# Substitutions in a minibinder against a Corallicola-derived sucrose-phosphatase C-terminal domain-containing protein

The target was a sucrose-phosphatase C-terminal domain-containing protein from Sulfidibacter corallicola.

Target sequence: MEYQVRQEILDLHRFFQDWFNGVLPKNAASVQRLDRALNPQFRIVSPHGILTEKPRLMEGIEQAHGVHAGKGFRIWIDNVTCRQLSPDLMLATYEEWQESEGTKRGRVSSALFQKQVTAPNQVTWLHVHETWLPQSP

Starting minibinder: MTPEEAEAERLFREVRRLAEELMRIYEKDLGVPSRAVGPRWFRLVMALDALGPDPSPAEEIKTYREVIAVLEALLAEARRERRRRGRR

In silico complex, binder last:
Amino acid sequence: MEYQVRQEILDLHRFFQDWFNGVLPKNAASVQRLDRALNPQFRIVSPHGILTEKPRLMEGIEQAHGVHAGKGFRIWIDNVTCRQLSPDLMLATYEEWQESEGTKRGRVSSALFQKQVTAPNQVTWLHVHETWLPQSP
Amino acid sequence: MTPEEAEAERLFREVRRLAEELMRIYEKDLGVPSRAVGPRWFRLVMALDALGPDPSPAEEIKTYREVIAVLEALLAEARRERRRRGRR
């Protein structure tokens, strides 16, 4: 399970990087990657404590297409750790770093995954909770 | 604590309160929201994300006021729809 979770964290953030840069076609087929990855009950808490449900996320994703194009936008993942909670349930903690126009911002996330054979990496995202990492001097 | 820092903190608590109330209405009372909610919700999340980890109080105040206005509009719509569905 841990291999699939690590790969899913990397692959979904690659999808977001490409989507925000406008590299992917702006169509339903491209967005299906996100839809297949997210559990129907998926929720995300942003660093400001705002909770977003899957329906709101899916309804808004088209507006995110290309919003960072031409800004040197990058996403990378670091320091992934995984804890098996049950045979079908895994908690991961990881850092998500974004760079845009020469500015780096980091967040640490706790994410809950469930086995799902039909998902892109055979795991679905159940929940994400994000916290800002401090900016270093 | 400066007056600006105190105002930013007050506004952030209001952002949190409104967002939680709106989410409660969607989860408990309405289920699937109208099509127009997602784009406006996305804009408020993006606005907050743009602040980053260490915004100035002035940046916070400006952003939180904009976010509150959007949340208040969404909340008014959700409450009106709930009243409509709860007709006697």

All structures here were modeled, so every effect on binding is a prediction rather than a measurement.

## A36G, P39A, L48V

Predicted affinity increased greatly with A36G, P39A and L48V. Loop residue Ala36 had lacked a stable contact, whereas Gly36 made a backbone hydrogen bond to target Glu59, perhaps through glycine's flexibility. In helix 2, Ala39 still met target Gln63, Val48 still met target His48 and Ile50, and Phe42 gained target Ile61. Credit could not be divided, and the mutant became the working design.

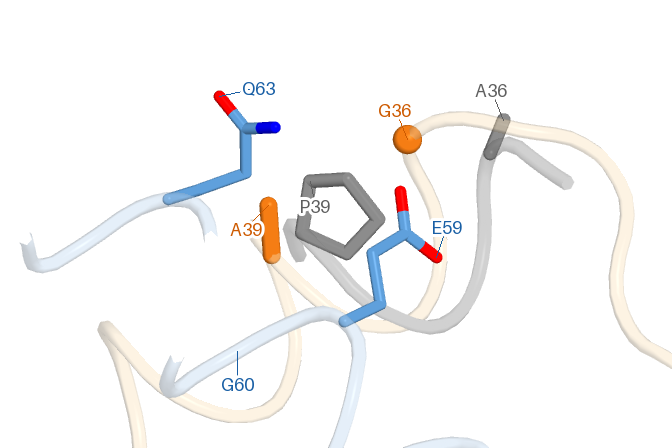
P39A and A36G near target Glu59, Gly60 and Gln63, with old side chains gray, new ones orange and target residues blue. These views use one predicted model apiece and draw its polar contacts as dashes; a bond that most other predictions lack is treated as absent in the text.

## L51I, P53S

Combining L51I and P53S gave a much poorer predicted binder. Ile51, like leucine, only grazed target His48 and Arg105. Loop residue Pro53 had rested against target Trp132 and Gln135, but serine kept only Trp132, suggesting that proline's rigid ring mattered.

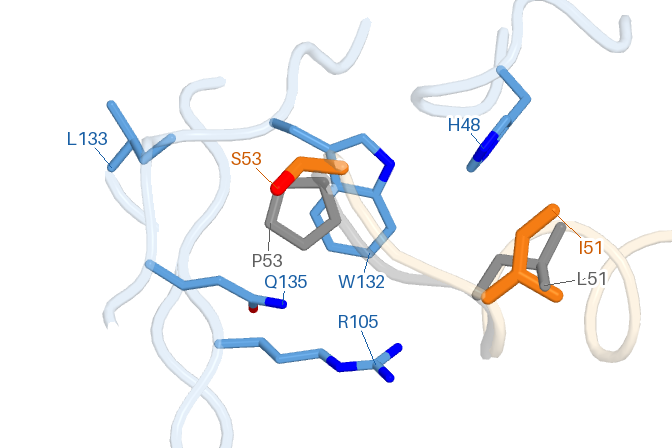
P53S and L51I with target His48, Arg105, Trp132, Leu133 and Gln135.

## G52Q

G52Q was expected to reduce affinity sharply. Gly52's backbone hydrogen bond to target Trp132 disappeared, as did Asp49's salt bridge to target Arg107 and Ala50's backbone bond to target Arg105. Despite new contacts elsewhere, this loop seemed to accommodate a side chain poorly.

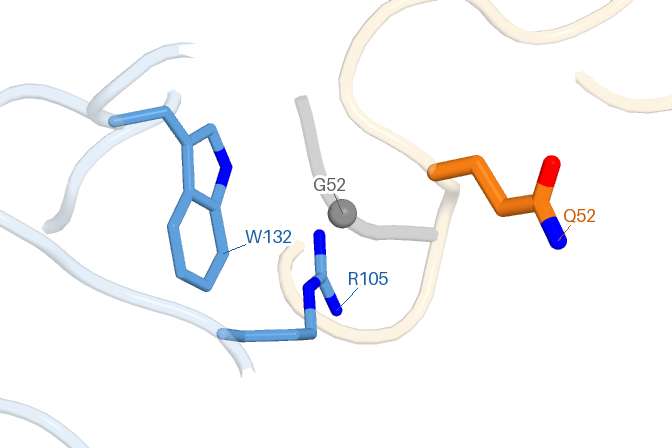
G52Q beside target Arg105 and Trp132.

## G52W, P53L, Y64L

Predicted binding was far weaker with G52W, P53L and Y64L, and the complex could not be modeled reliably. The substitutions replaced both loop residues touching target Trp132, plus a helix 3 tyrosine that had brushed target His48. Crowding by tryptophan was a plausible but untested cause.

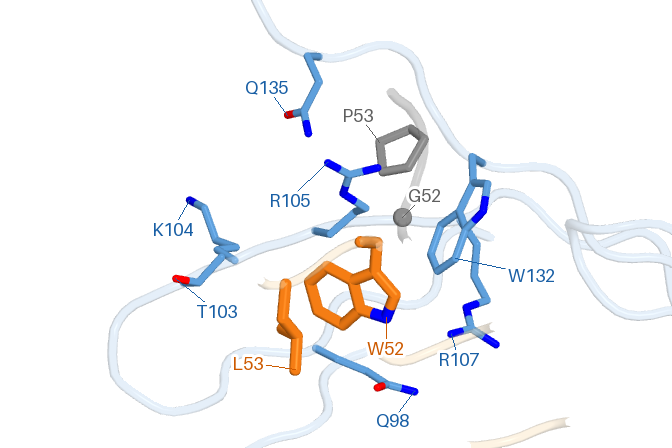
G52W and P53L with target residues including Arg105, Arg107, Trp132 and Gln135.

## F42Y, Y64G

F42Y with Y64G was expected to hurt binding. Tyr42 retained phenylalanine's contacts with target Leu57, Gly60, Ile61 and Ala64, but brought a hydroxyl to that nonpolar patch. Gly64 left target His48, as did binder Phe12. Either the hydroxyl or a glycine-loosened helix 3 could have been responsible.

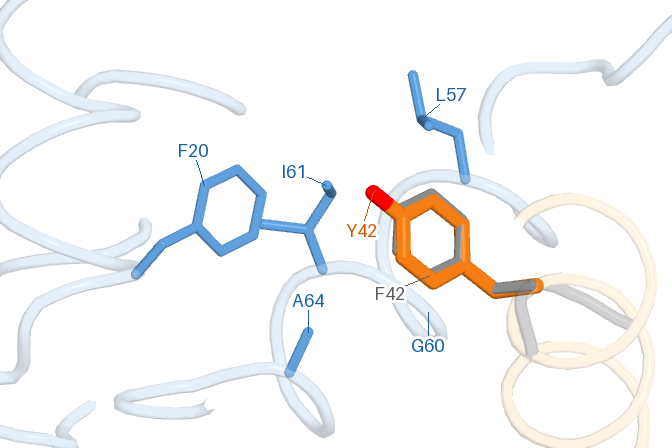
F42Y among target Phe20, Leu57, Gly60, Ile61 and Ala64.

## R35S, P53K

Predicted affinity fell steeply with R35S and P53K. Loop position 35 skimmed target Glu59 before and after. Lys53 kept target Trp132 but traded Gln135 for Pro134, and its flexible chain may have held the loop less firmly than proline.

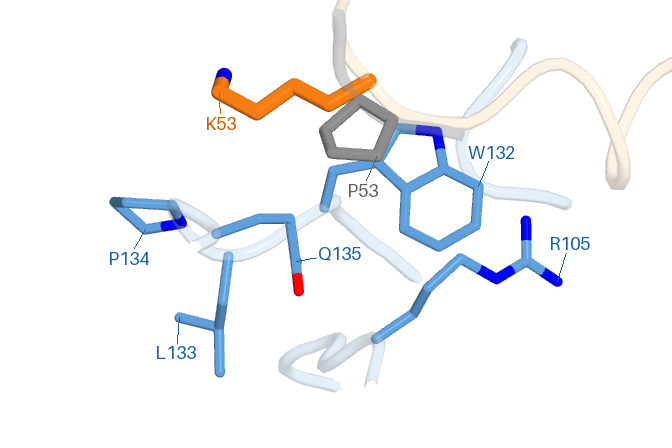
P53K with target Arg105, Trp132, Leu133, Pro134 and Gln135.

## Y26L, G36P, D49N

The Y26L, G36P, D49N mutant was a far poorer predicted binder. Leu26 in helix 1 newly reached target Arg56, but Pro36 lost the backbone bond to target Glu59. Neutral Asn49 gave up aspartate's salt bridge to target Arg107 and its close fit against Trp132. Both losses probably contributed.

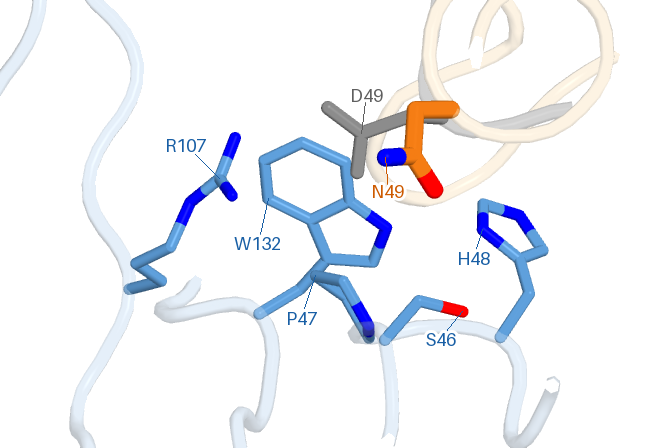
D49N with target Ser46, Pro47, His48, Arg107 and Trp132.

## R16L

R16L left predicted affinity about the same and was not kept. In helix 1, arginine had grazed target Gly49, and leucine touched target His48, Gly49 and Ile50 only lightly.

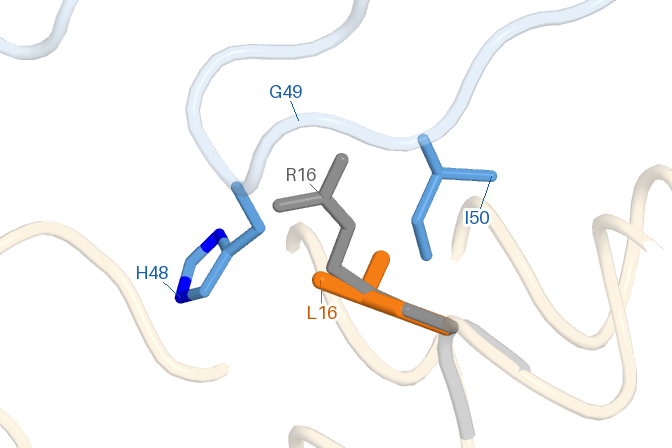
R16L near target His48, Gly49 and Ile50.

## G36L

G36L alone was expected to hurt binding badly. The backbone bond to target Glu59 vanished and leucine found no lasting partner, although Met23 gained target Arg56. Since alanine and proline had also lacked this bond, the loop probably needed a conformation best suited to glycine.

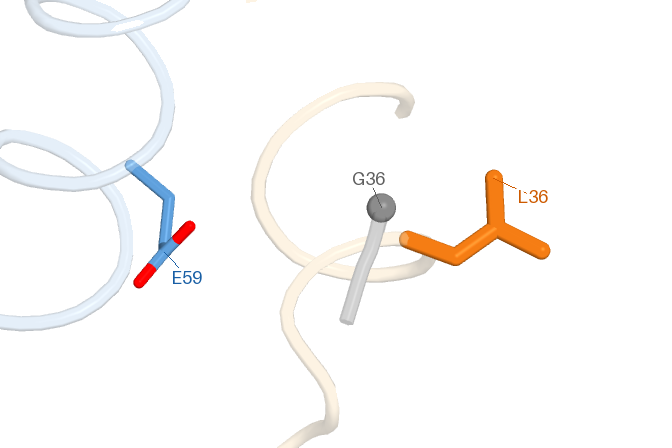
G36L near target Glu59.

## F12H, R16L

Predicted binding was stronger with F12H and R16L, and both entered the working design. His12 in helix 1 preserved phenylalanine's contact with target His48 and added a hydrogen bond to its backbone. Leu16 now settled against target Gly49 and Ile50. Because R16L alone had been neutral, the polar histidine ring probably drove the gain, possibly with leucine's help.

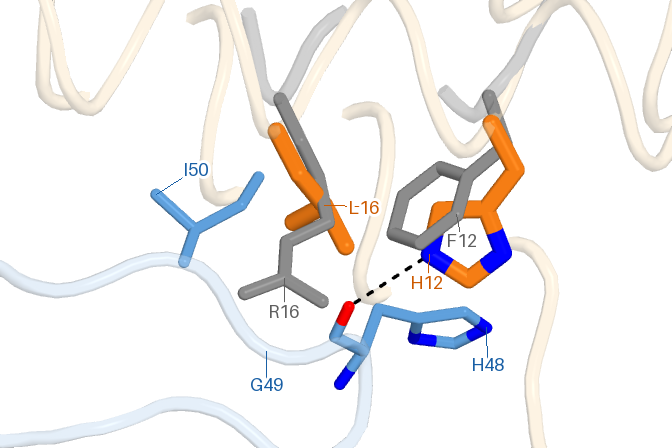
R16L and F12H beside target His48, Gly49 and Ile50.

## V15W, P33W, L51N

Together, V15W, P33W and L51N were expected to reduce affinity greatly. Trp15 stayed on target Ile50, loop residue Trp33 pressed closer to target Arg56, and Asn51 merely brushed target Arg105. Binder Glu27 lost its salt bridge to target Arg43, while His12 and Phe42 lost packing against target His48 and Ala64, respectively. The bulky rings may have shifted the binder.

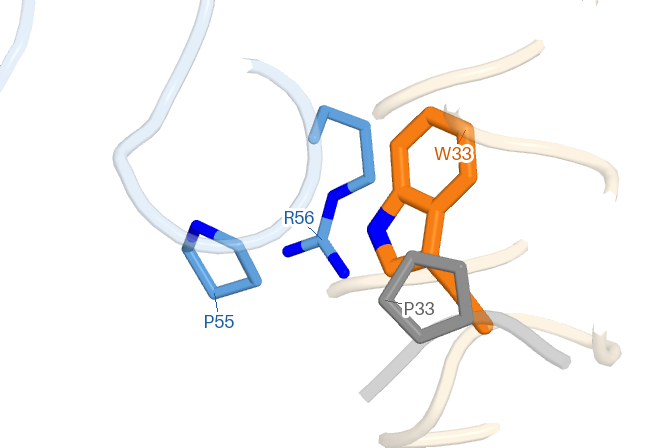
P33W beside target Pro55 and Arg56.

## W41E

W41E made predicted binding much weaker, leaving no trustworthy model of the complex. Trp41 in helix 2 had lain against target Ile50, Thr52 and Arg56 and hydrogen-bonded to Thr52. A smaller, charged glutamate presumably could not replace that broad aromatic surface.

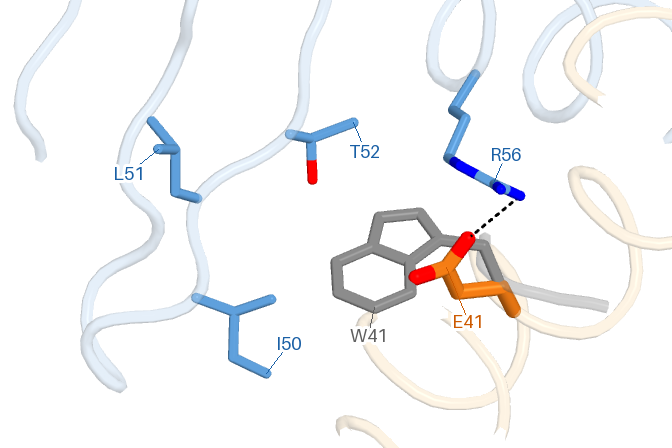
W41E with target Ile50, Leu51, Thr52 and Arg56.

## M23N

M23N was expected to enhance affinity and joined the working design. In helix 1, methionine had simply rested on target Leu51. Asparagine hydrogen-bonded to that residue's backbone and to target Arg56, so a short amide appeared to suit these polar partners better.

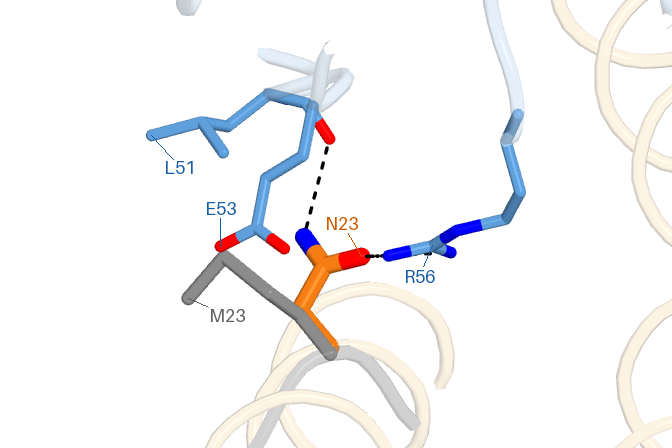
M23N with target Leu51, Glu53 and Arg56.

## R35A

Predicted affinity hardly moved with R35A, which was not adopted. Arg35 had by now formed a salt bridge with target Glu62, while alanine only skimmed target Glu59. That ion pair apparently contributed little.

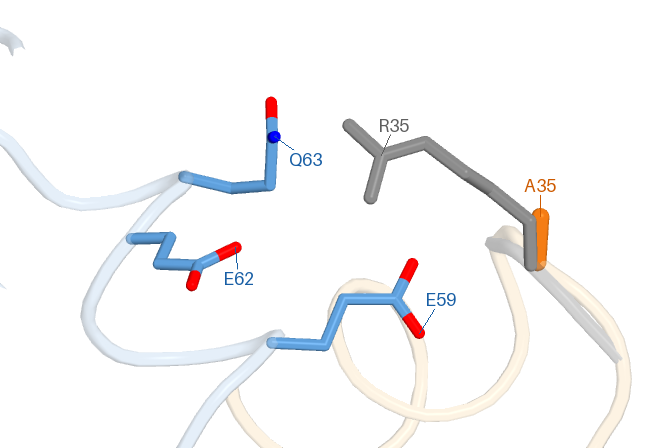
R35A near target Glu59, Glu62 and Gln63.

## A19S, G36A, M46G

Predicted affinity decreased with A19S, G36A and M46G. Ser19 in helix 1 grazed target Ile50 as alanine had, and Gly46 in helix 2 lost methionine's faint contact with target Ala64. Neither Ala36 nor Gly38 retained a backbone bond to target Glu59, and Phe42 left target Leu57. This fitted a preference for Gly36 without isolating it.

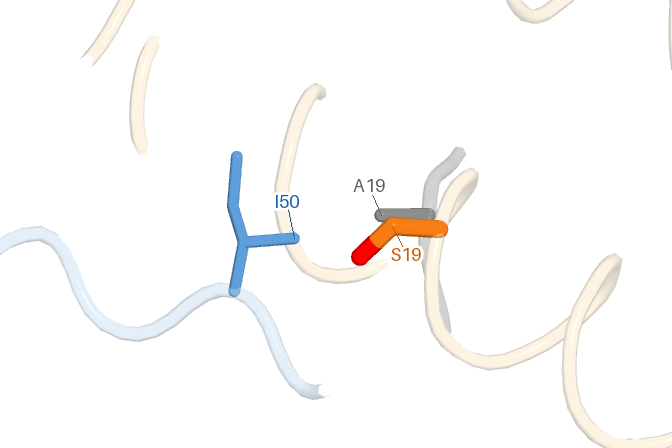
A19S near target Ile50.

## L22P, Y26F, P53R

L22P, Y26F and P53R produced a much poorer predicted binder. Positions 22 and 26 lost their light contacts with target Arg56, and proline may have distorted helix 1. Arg53, like lysine earlier, kept target Trp132 but exchanged Gln135 for Pro134.

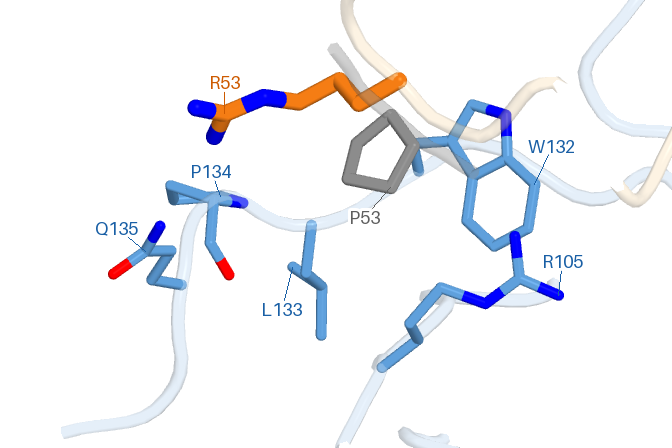
P53R with target Arg105, Trp132, Leu133, Pro134 and Gln135.

## N23K, S34G, L51V

Predicted binding weakened greatly with N23K, S34G and L51V. Lys23 touched target Glu53 and Arg56, but lost asparagine's hydrogen bonds and placed a positive charge near target Arg43, a likely penalty. Loop position 34 still skimmed target Glu59. Val51 moved against target His48, while Asp49 gained a backbone bond to target Arg105 but left Trp132.

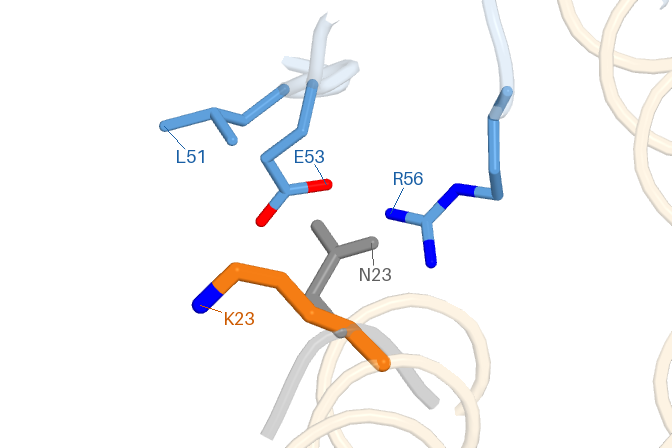
N23K with target Leu51, Glu53 and Arg56.

## S34D

S34D had no clear effect on predicted affinity and was not retained. Serine and aspartate both made only glancing contact with target Glu59, perhaps too little for the added charge to matter.

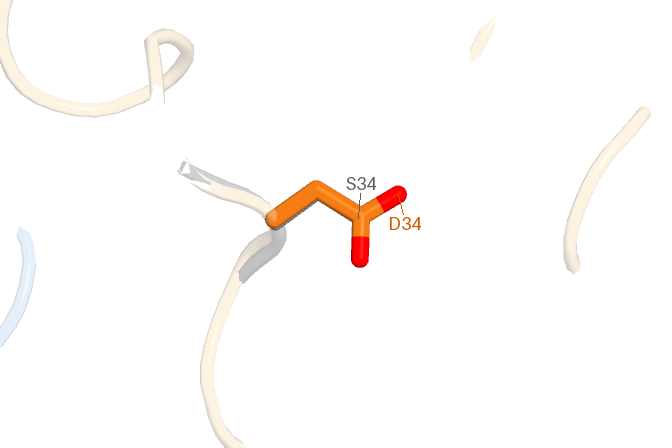
S34D, with no target residue close enough to draw.

## The final design and the target's preferences

The best design carried F12H, R16L, M23N, A36G, P39A and L48V, and was a far better predicted binder than the start.

Final sequence: MTPEEAEAERLHREVLRLAEELNRIYEKDLGVPSRGVGARWFRLVMAVDALGPDPSPAEEIKTYREVIAVLEALLAEARRERRRRGRR

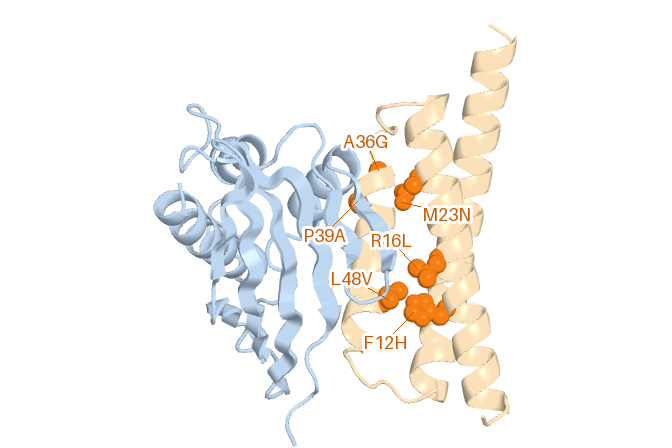
The final complex, with the target pale blue, the binder pale orange and side chains differing from the start as orange spheres.

The predictions favored nonpolar packing through helix 2: aromatic Trp41 against target Ile50 and Arg56, Phe42 on the target's Leu57 to Ala64 patch, and Val48 against target His48 and Ile50. In helix 1, they favored hydrogen-bonding side chains, with His12 and Asn23 reaching the target backbone and Leu16 packing nearby.

In the loops, the models preferred Gly36 and Gly52 for backbone bonds to target Glu59 and Trp132. They also supported rigid Pro53 against target Trp132 and Gln135, and acidic Asp49 opposite target Arg107, although neither was changed alone.

The clearest things to avoid were larger residues at those glycines and glutamate in place of Trp41. Combined mutants also argued against lysine at 23, tryptophans at 15 and 33, and helical proline at 22. Positions 34 and 35 tolerated the single substitutions tried with little predicted effect.